# Fitting a nanobody to an HNH domain protein

How do you grip a surface that is oily in one place and charged right beside it? The site considered here, on an HNH domain-containing protein from Faecalibaculum rodentium, combines a loop of hydrophobic residues and cysteines with a lysine-rich helical face. A binder has to cover the nonpolar parts while leaving charges and backbone groups with either a partner or access to water.

The target sequence: MKYGYCFLCGKWSLLERHHIFGGAYRKKSEKYGLVVDLCGIECHREGPNAAHRNKETMDKLHQYGQKKYMCEHNANIDEFRQEFGKNYL

The starting nanobody: EVQLVESGGGLVQAGESLRLSCAASGSIDFYQSMGWYRQPPGKQREGVAAIYPIGNTNYAESVKGRFAISKANAKNTVYLQMNSLRPEDTAVYYCKVLRNDVEYWGQGTQVTVSS

This is the structural model for those sequences.
Amino acid sequence: MKYGYCFLCGKWSLLERHHIFGGAYRKKSEKYGLVVDLCGIECHREGPNAAHRNKETMDKLHQYGQKKYMCEHNANIDEFRQEFGKNYL
Amino acid sequence: EVQLVESGGGLVQAGESLRLSCAASGSIDFYQSMGWYRQPPGKQREGVAAIYPIGNTNYAESVKGRFAISKANAKNTVYLQMNSLRPEDTAVYYCKVLRNDVEYWGQGTQVTVSS
Repeated sequence: MKYGYCFLCGKWSLLERHHIFGGAYRKKSEKYGLVVDLCGIECHREGPNAAHRNKETMDKLHQYGQKKYMCEHNANIDEFRQEFGKNYL
Repeated sequence: EVQLVESGGGLVQAGESLRLSCAASGSIDFYQSMGWYRQPPGKQREGVAAIYPIGNTNYAESVKGRFAISKANAKNTVYLQMNSLRPEDTAVYYCKVLRNDVEYWGQGTQVTVSS
């Protein structure tokens, strides 16, 4: 665990790592650096806008992660879909 | 390296509006936060508004409902719309971008609100 600025709220706090693409894609998220640091209670697990409790927040995180991957790998949507199974844009 | 230039400040009467702009000379893609701070005469610099990568915003209590932060990704520009200005909003306004754990700051633009 480390202290830093939360990706969602910007507060300095103790952070938890959130893998943007989870489940079957968790290892790929780790491999490609598609991980953001969130404060654990409010933004990661429990709060009204937490990644694990809010579909809009999760959808926006997926869009952010897809854009990041495509930019860093000079990839198009079809190439992203092949790697991560879905287009989130 | 990112260089930030603020504009849009000036002298206005209480109750009027101003729009501040902050233009970035480099890419601000995948920033951690962007925002506005201000330093009133003889006081410490204080946060005003911030915007985060997925569109969330935060505001100082004293400006909620009056100020709005936004960004135009295509122009590498962040804005602060300031409505219903009060004399206590008089300050030098600074743009800040946090990217890759590095803070980048503008040189500031003066906003003066007369009664």

Residues are numbered sequentially along each chain, without an antibody numbering scheme. All structures here are computed, and effects on binding are judged from those models rather than measured.

At the start, the binder's CDR1 lies against the target's helical face around Y64, CDR2 covers the target loop from F7 to G10, and CDR3 reaches target Y5. Each variant is compared with the template, meaning the best design up to that point.

## 1. N56D

Binder N56, in CDR2, hydrogen bonds to the backbone of target L8. With aspartate in its place, predicted affinity falls sharply, and the model cannot place the binder reliably. The two side chains are nearly the same shape, so chemistry is the likely cause: asparagine can donate a hydrogen bond to a backbone carbonyl, whereas charged aspartate can only accept one.

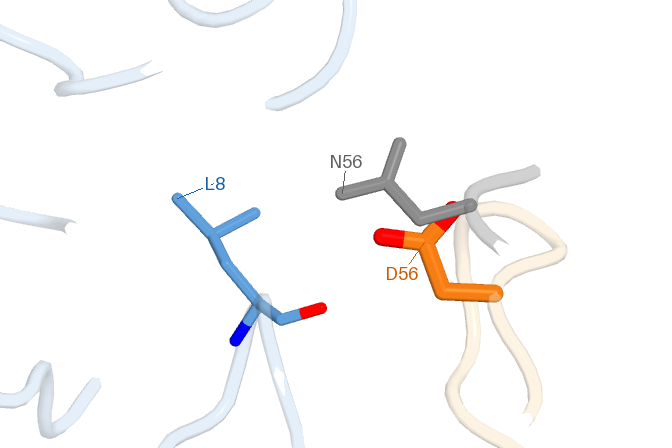
N56D beside target L8, with the old side chain in gray, the new one in orange and the target in blue. In every panel, a dashed line is a polar contact in that particular model; a bond that most other predictions lack is treated as absent in the text.

## 2. F30W and I54V

In CDR1, binder F30 rests against target Y64, K67, K68 and C71. In CDR2, I54 contacts target L8 and K60. Enlarging the first and trimming the second gives a variant predicted to bind much more weakly, with no dependable binding geometry. Tryptophan may crowd the helix or valine may leave a gap, but this pair cannot tell us which.

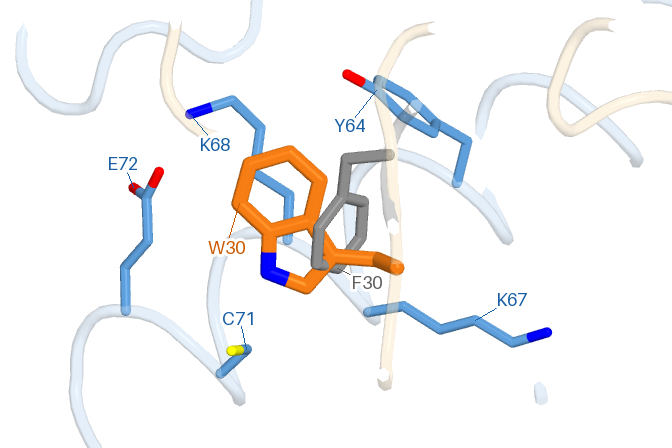
F30W with target Y64, K67, K68, C71 and E72.

## 3. I54V

Now binder I54, the contact with target L8 and K60, changes alone. Predicted affinity decreases, and the docking is again uncertain. Valine is one carbon shorter and probably covers less of the hydrophobic patch. The loss is smaller than in variant 2, which suggests that F30W did some harm of its own there.

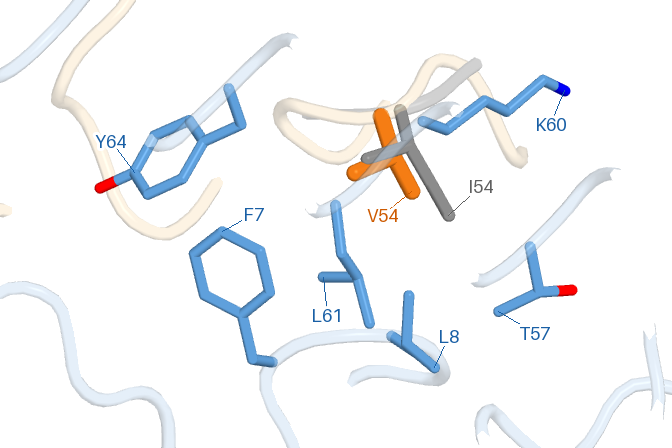
I54V among target F7, L8, T57, K60, L61 and Y64.

## 4. Y52E and I54M

Binder Y52, in CDR2, lies across target L8, C9 and G10 and hydrogen bonds to the C9 backbone, while I54 meets L8 and K60. Switching them to glutamate and methionine is predicted to be damaging. No trustworthy arrangement of the complex emerges. A carboxylate would be costly to bury against this loop, though the more flexible methionine could also contribute.

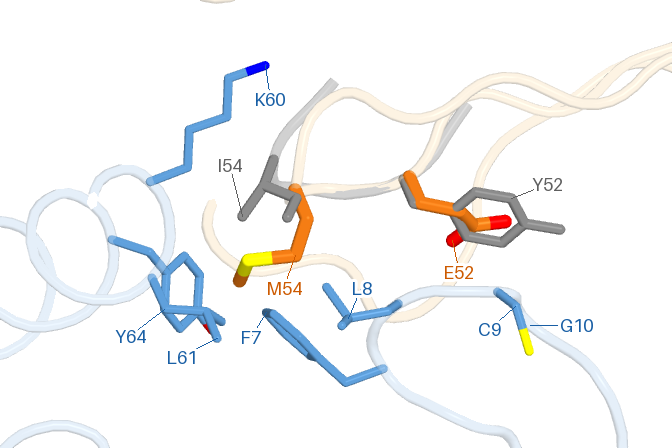
Y52E and I54M, overlaid on the earlier design's pose, with target F7, L8, C9, G10, K60, L61 and Y64.

## 5. D29E

Binder D29, in CDR1, has no consistent contact with the target. Lengthened to glutamate, it gives a variant predicted to bind more tightly. E29 forms a salt bridge with target K67, so the extra methylene probably brings the same negative charge within reach of the lysine. This variant becomes the template.

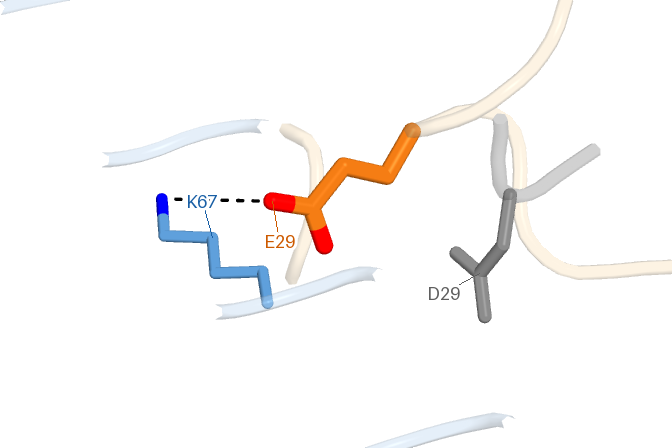
D29E and target K67.

## 6. I54T and L98R

In the new template, binder I54 touches target F7, L8, K60 and L61, and L98 in CDR3 leans on target Y5. With threonine and arginine at these positions, predicted affinity decreases steeply, and the binder finds no convincing placement. Both changes put polar groups where hydrocarbon met the target, so either could be responsible.

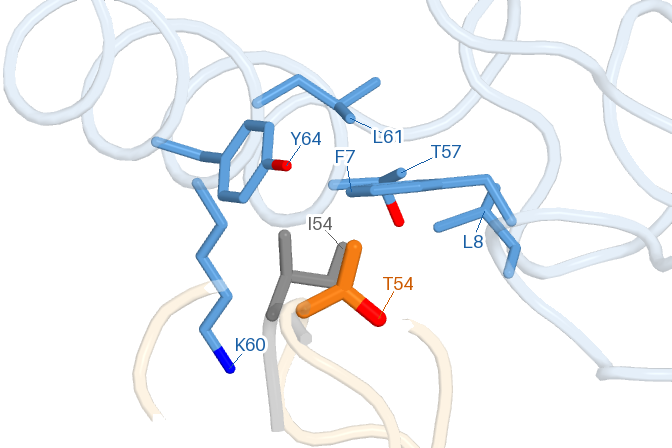
I54T, overlaid on the earlier design's pose, with target F7, L8, T57, K60, L61 and Y64.

## 7. P53V

Binder P53, in CDR2, contacts two target aromatics, F7 and Y64. The valine variant is predicted to bind more weakly. V53 touches the same two residues, so the contacts do not explain the loss. Proline's ring may help by holding CDR2 in a suitable shape.

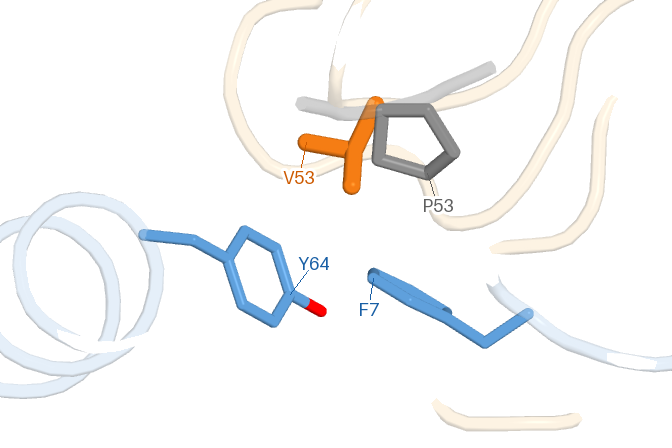
P53V with target F7 and Y64.

## 8. I54V

This change returns on the template carrying E29, where binder I54 meets target F7, L8, K60 and L61. Predicted affinity falls a long way, and the model loses any clear docking position. As in variant 3, the shorter side chain probably covers too little, and the glutamate in CDR1 does not make up for it.

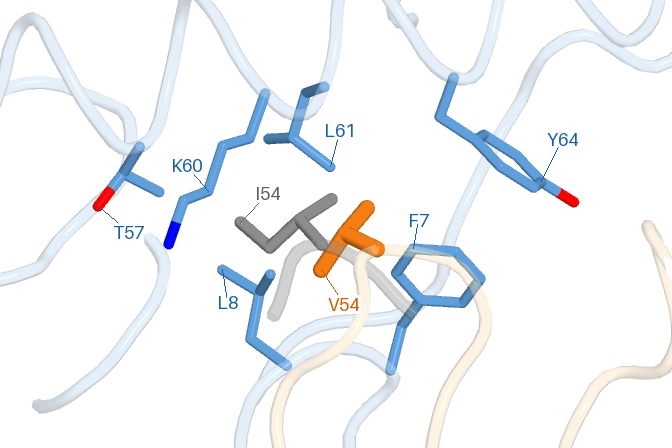
I54V surrounded by target F7, L8, T57, K60, L61 and Y64.

## 9. Y52L and D101L

Binder Y52 contacts target C9 and G10 and hydrogen bonds to the C9 backbone. D101, in CDR3, only grazes target Y5. Turning both into leucine is predicted to be advantageous.

The binder shifts on the target. L52 now lies against F7 and G10, and L101 against V35. Binder F30 gains a backbone hydrogen bond to target Y64, and binder Q32 both contacts F7 and hydrogen bonds to the V35 backbone. Meanwhile, binder I54 leaves target K60 and binder L98 leaves target Y5.

A smaller residue at 52 may let the binder settle differently, and leucine at 101 should suit V35 better than a charge would. Neither change is tested alone, so the credit belongs to the pair. Both join E29 in the template.

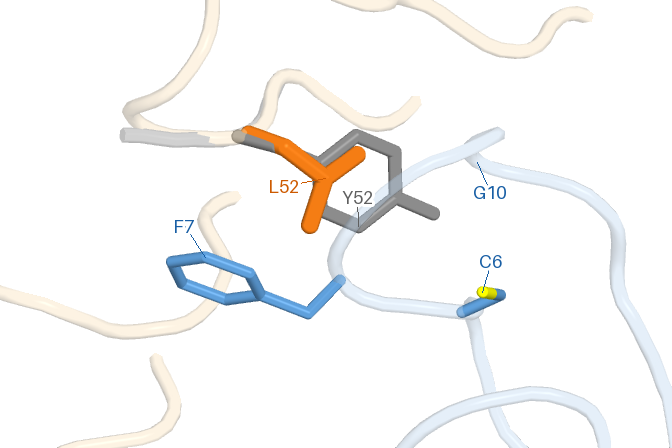
Y52L with target C6, F7 and G10, with the old binder overlaid on the new pose.

## 10. F30L and P53H

Binder F30 holds its place against target Y64, K67, K68 and C71, with its backbone hydrogen bond to Y64, and P53 touches F7 and Y64. Leucine and histidine here are predicted to be severely damaging, and the modelled complex becomes unreliable. One change removes an aromatic face and the other swaps a rigid ring for a larger, polar one. Since both sit on target Y64, their effects may compound.

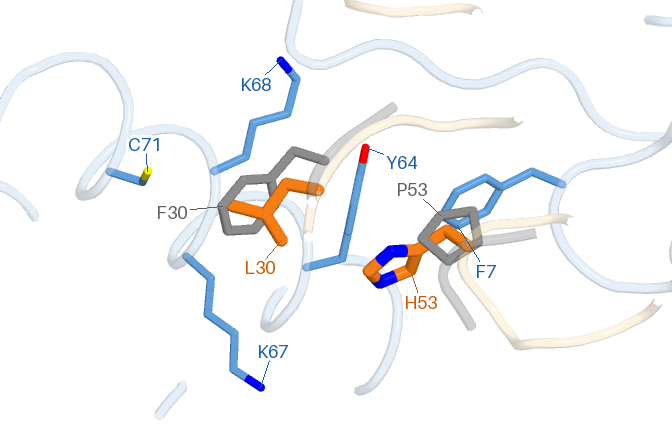
F30L and P53H with target F7, Y64, K67, K68 and C71.

## 11. L52P

Binder L52 contacts target F7 and G10. With proline there, predicted affinity decreases.

P52 keeps only F7. Binder N56 loses its hydrogen bond to the L8 backbone, and binder N58 loses both its contact with Y5 and its hydrogen bond to the G10 backbone. New contacts, from binder Y37 to target Y5 and from binder I54 to target K60 and Y64, apparently do not compensate. A second proline next to P53 may bend CDR2 enough to pull its asparagines off the target loop.

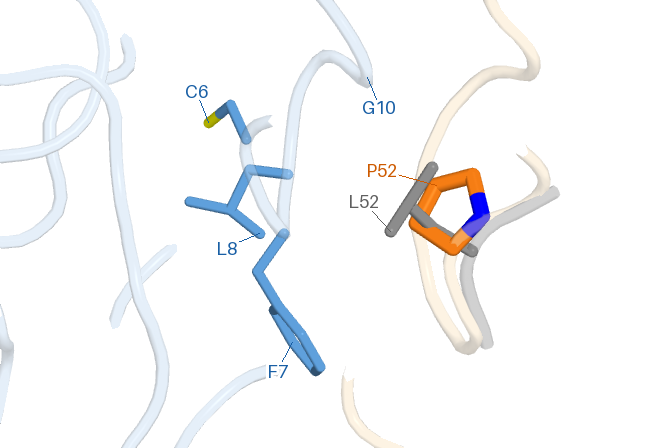
L52P with target C6, F7, L8 and G10.

## 12. F30W and L101T

Binder F30 sits on target Y64, K67, K68 and C71, and L101 covers target V35. The variant with tryptophan and threonine is predicted to bind far more weakly, without a well-defined orientation. F30W has now appeared in two large losses, but never alone. Threonine, shorter and more polar than leucine, could equally weaken the contact with V35.

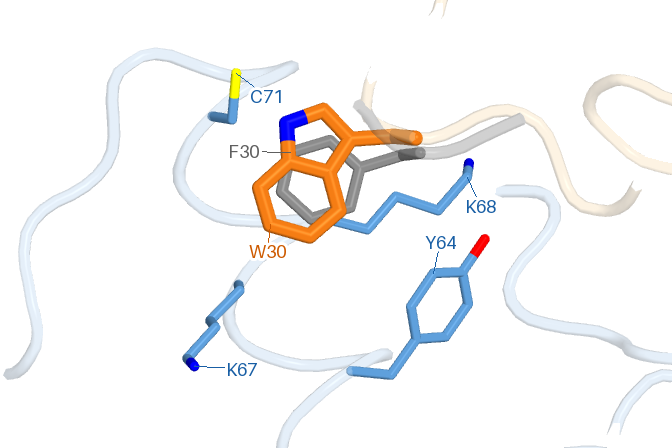
F30W against target Y64, K67, K68 and C71.

## 13. Y31L

Binder Y31, in CDR1, makes only a glancing contact with target Y64. On changing it to leucine, predicted affinity falls steeply and the binder's position becomes uncertain. So slight a contact cannot account for that. The tyrosine may instead support the shape of CDR1, positioning its neighbors F30 and Q32.

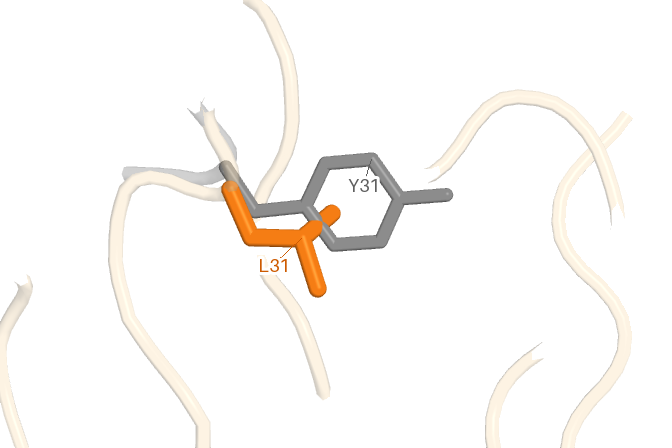
Y31L, with no target residue close enough to be drawn.

## 14. F30L

Binder F30, the contact with target Y64, K67, K68 and C71, now changes by itself. Leucine is predicted to be highly damaging, and no credible docking remains. Hydrophobicity alone seems insufficient here. A flat phenyl ring probably fits against the tyrosine and the hydrocarbon stems of the lysines in a way that branched leucine cannot. This change could by itself explain the loss in variant 10.

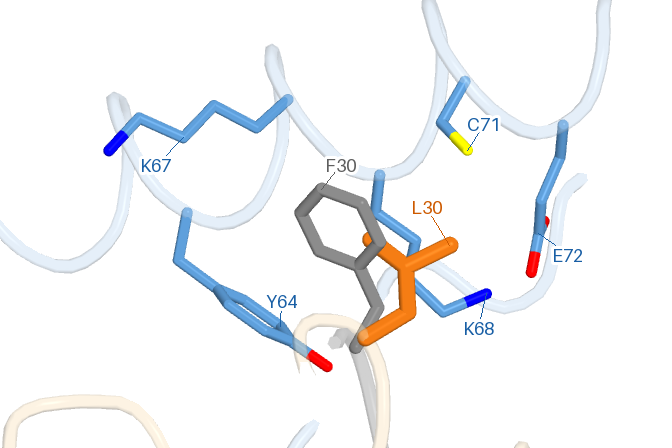
F30L with target Y64, K67, K68, C71 and E72.

## 15. L98F

Since the shift in variant 9, binder L98 only brushes target D37. With phenylalanine, predicted affinity decreases greatly, and the model cannot settle on a complex. The contacts offer little explanation, though a bulky ring might crowd the interface or disturb CDR3.

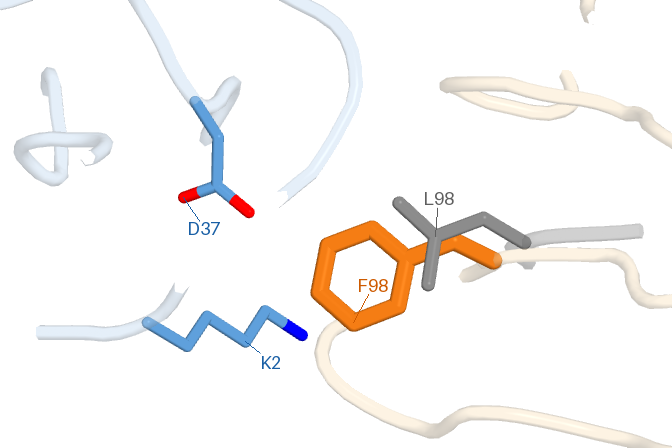
L98F near target K2 and D37.

## 16. I54L

Binder I54 is by now only loosely in touch with target F7 and L8. Changing it to its isomer, leucine, makes predicted affinity rise.

L54 rests against F7, and binder L52 gains a contact with target C6, while binder N58 gives up its packing against G10 but keeps the hydrogen bond. Leucine branches one carbon farther from the backbone, which may put its bulk closer to the F7 ring. That would fit the earlier losses with valine, which has less reach. The change is kept.

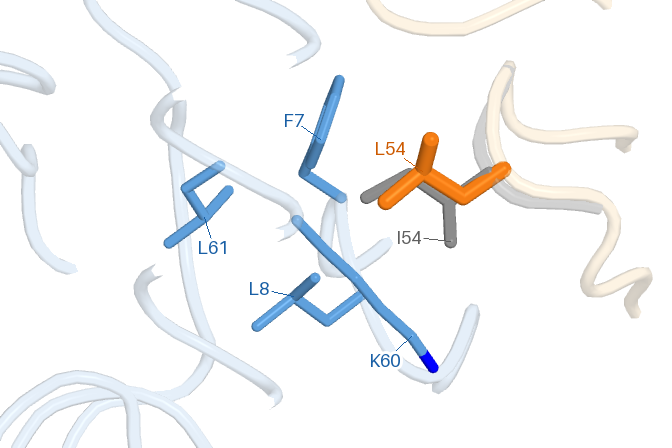
I54L with target F7, L8, K60 and L61.

## The final design

The best design overall is variant 16, carrying D29E, Y52L, I54L and D101L. It is predicted to bind much more tightly than the starting nanobody, although confidence in its modelled interface is only moderate.

Its sequence: EVQLVESGGGLVQAGESLRLSCAASGSIEFYQSMGWYRQPPGKQREGVAAILPLGNTNYAESVKGRFAISKANAKNTVYLQMNSLRPEDTAVYYCKVLRNLVEYWGQGTQVTVSS

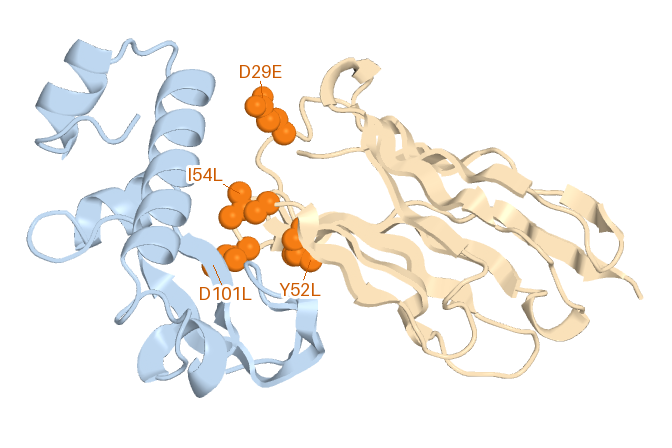
The final complex, with the target in pale blue, the binder in pale orange and the side chains that differ from the start as orange spheres.

## What this target wants

The predictions favor a hydrophobic cluster around target F7, formed by binder L52, P53 and L54 with help from Q32. On the helical face, they favor phenylalanine at binder position 30, against target Y64, K67, K68 and C71. Binder L101 adds a further patch on target R17, V35 and D37, although its predicted benefit is seen only together with L52.

Around these contacts, the models favor neutral amides. Binder N56, N58 and Q32 hydrogen bond to the backbones of target L8, G10 and V35, respectively, and binder N100 hydrogen bonds to target K68. Glutamate is preferred to aspartate at binder position 29, though its salt bridge to K67 is not among the final model's contacts.

The predictions argue against a negative charge at binder position 56, valine at 53 or 54, proline at 52, leucine at 30 or 31, and phenylalanine at 98. Tryptophan at 30 and polar replacements for the hydrophobic contacts also look unfavorable, but appear only in paired changes. Even light contacts such as binder Y31 and L98 deserve care, since replacing them can carry a large predicted cost.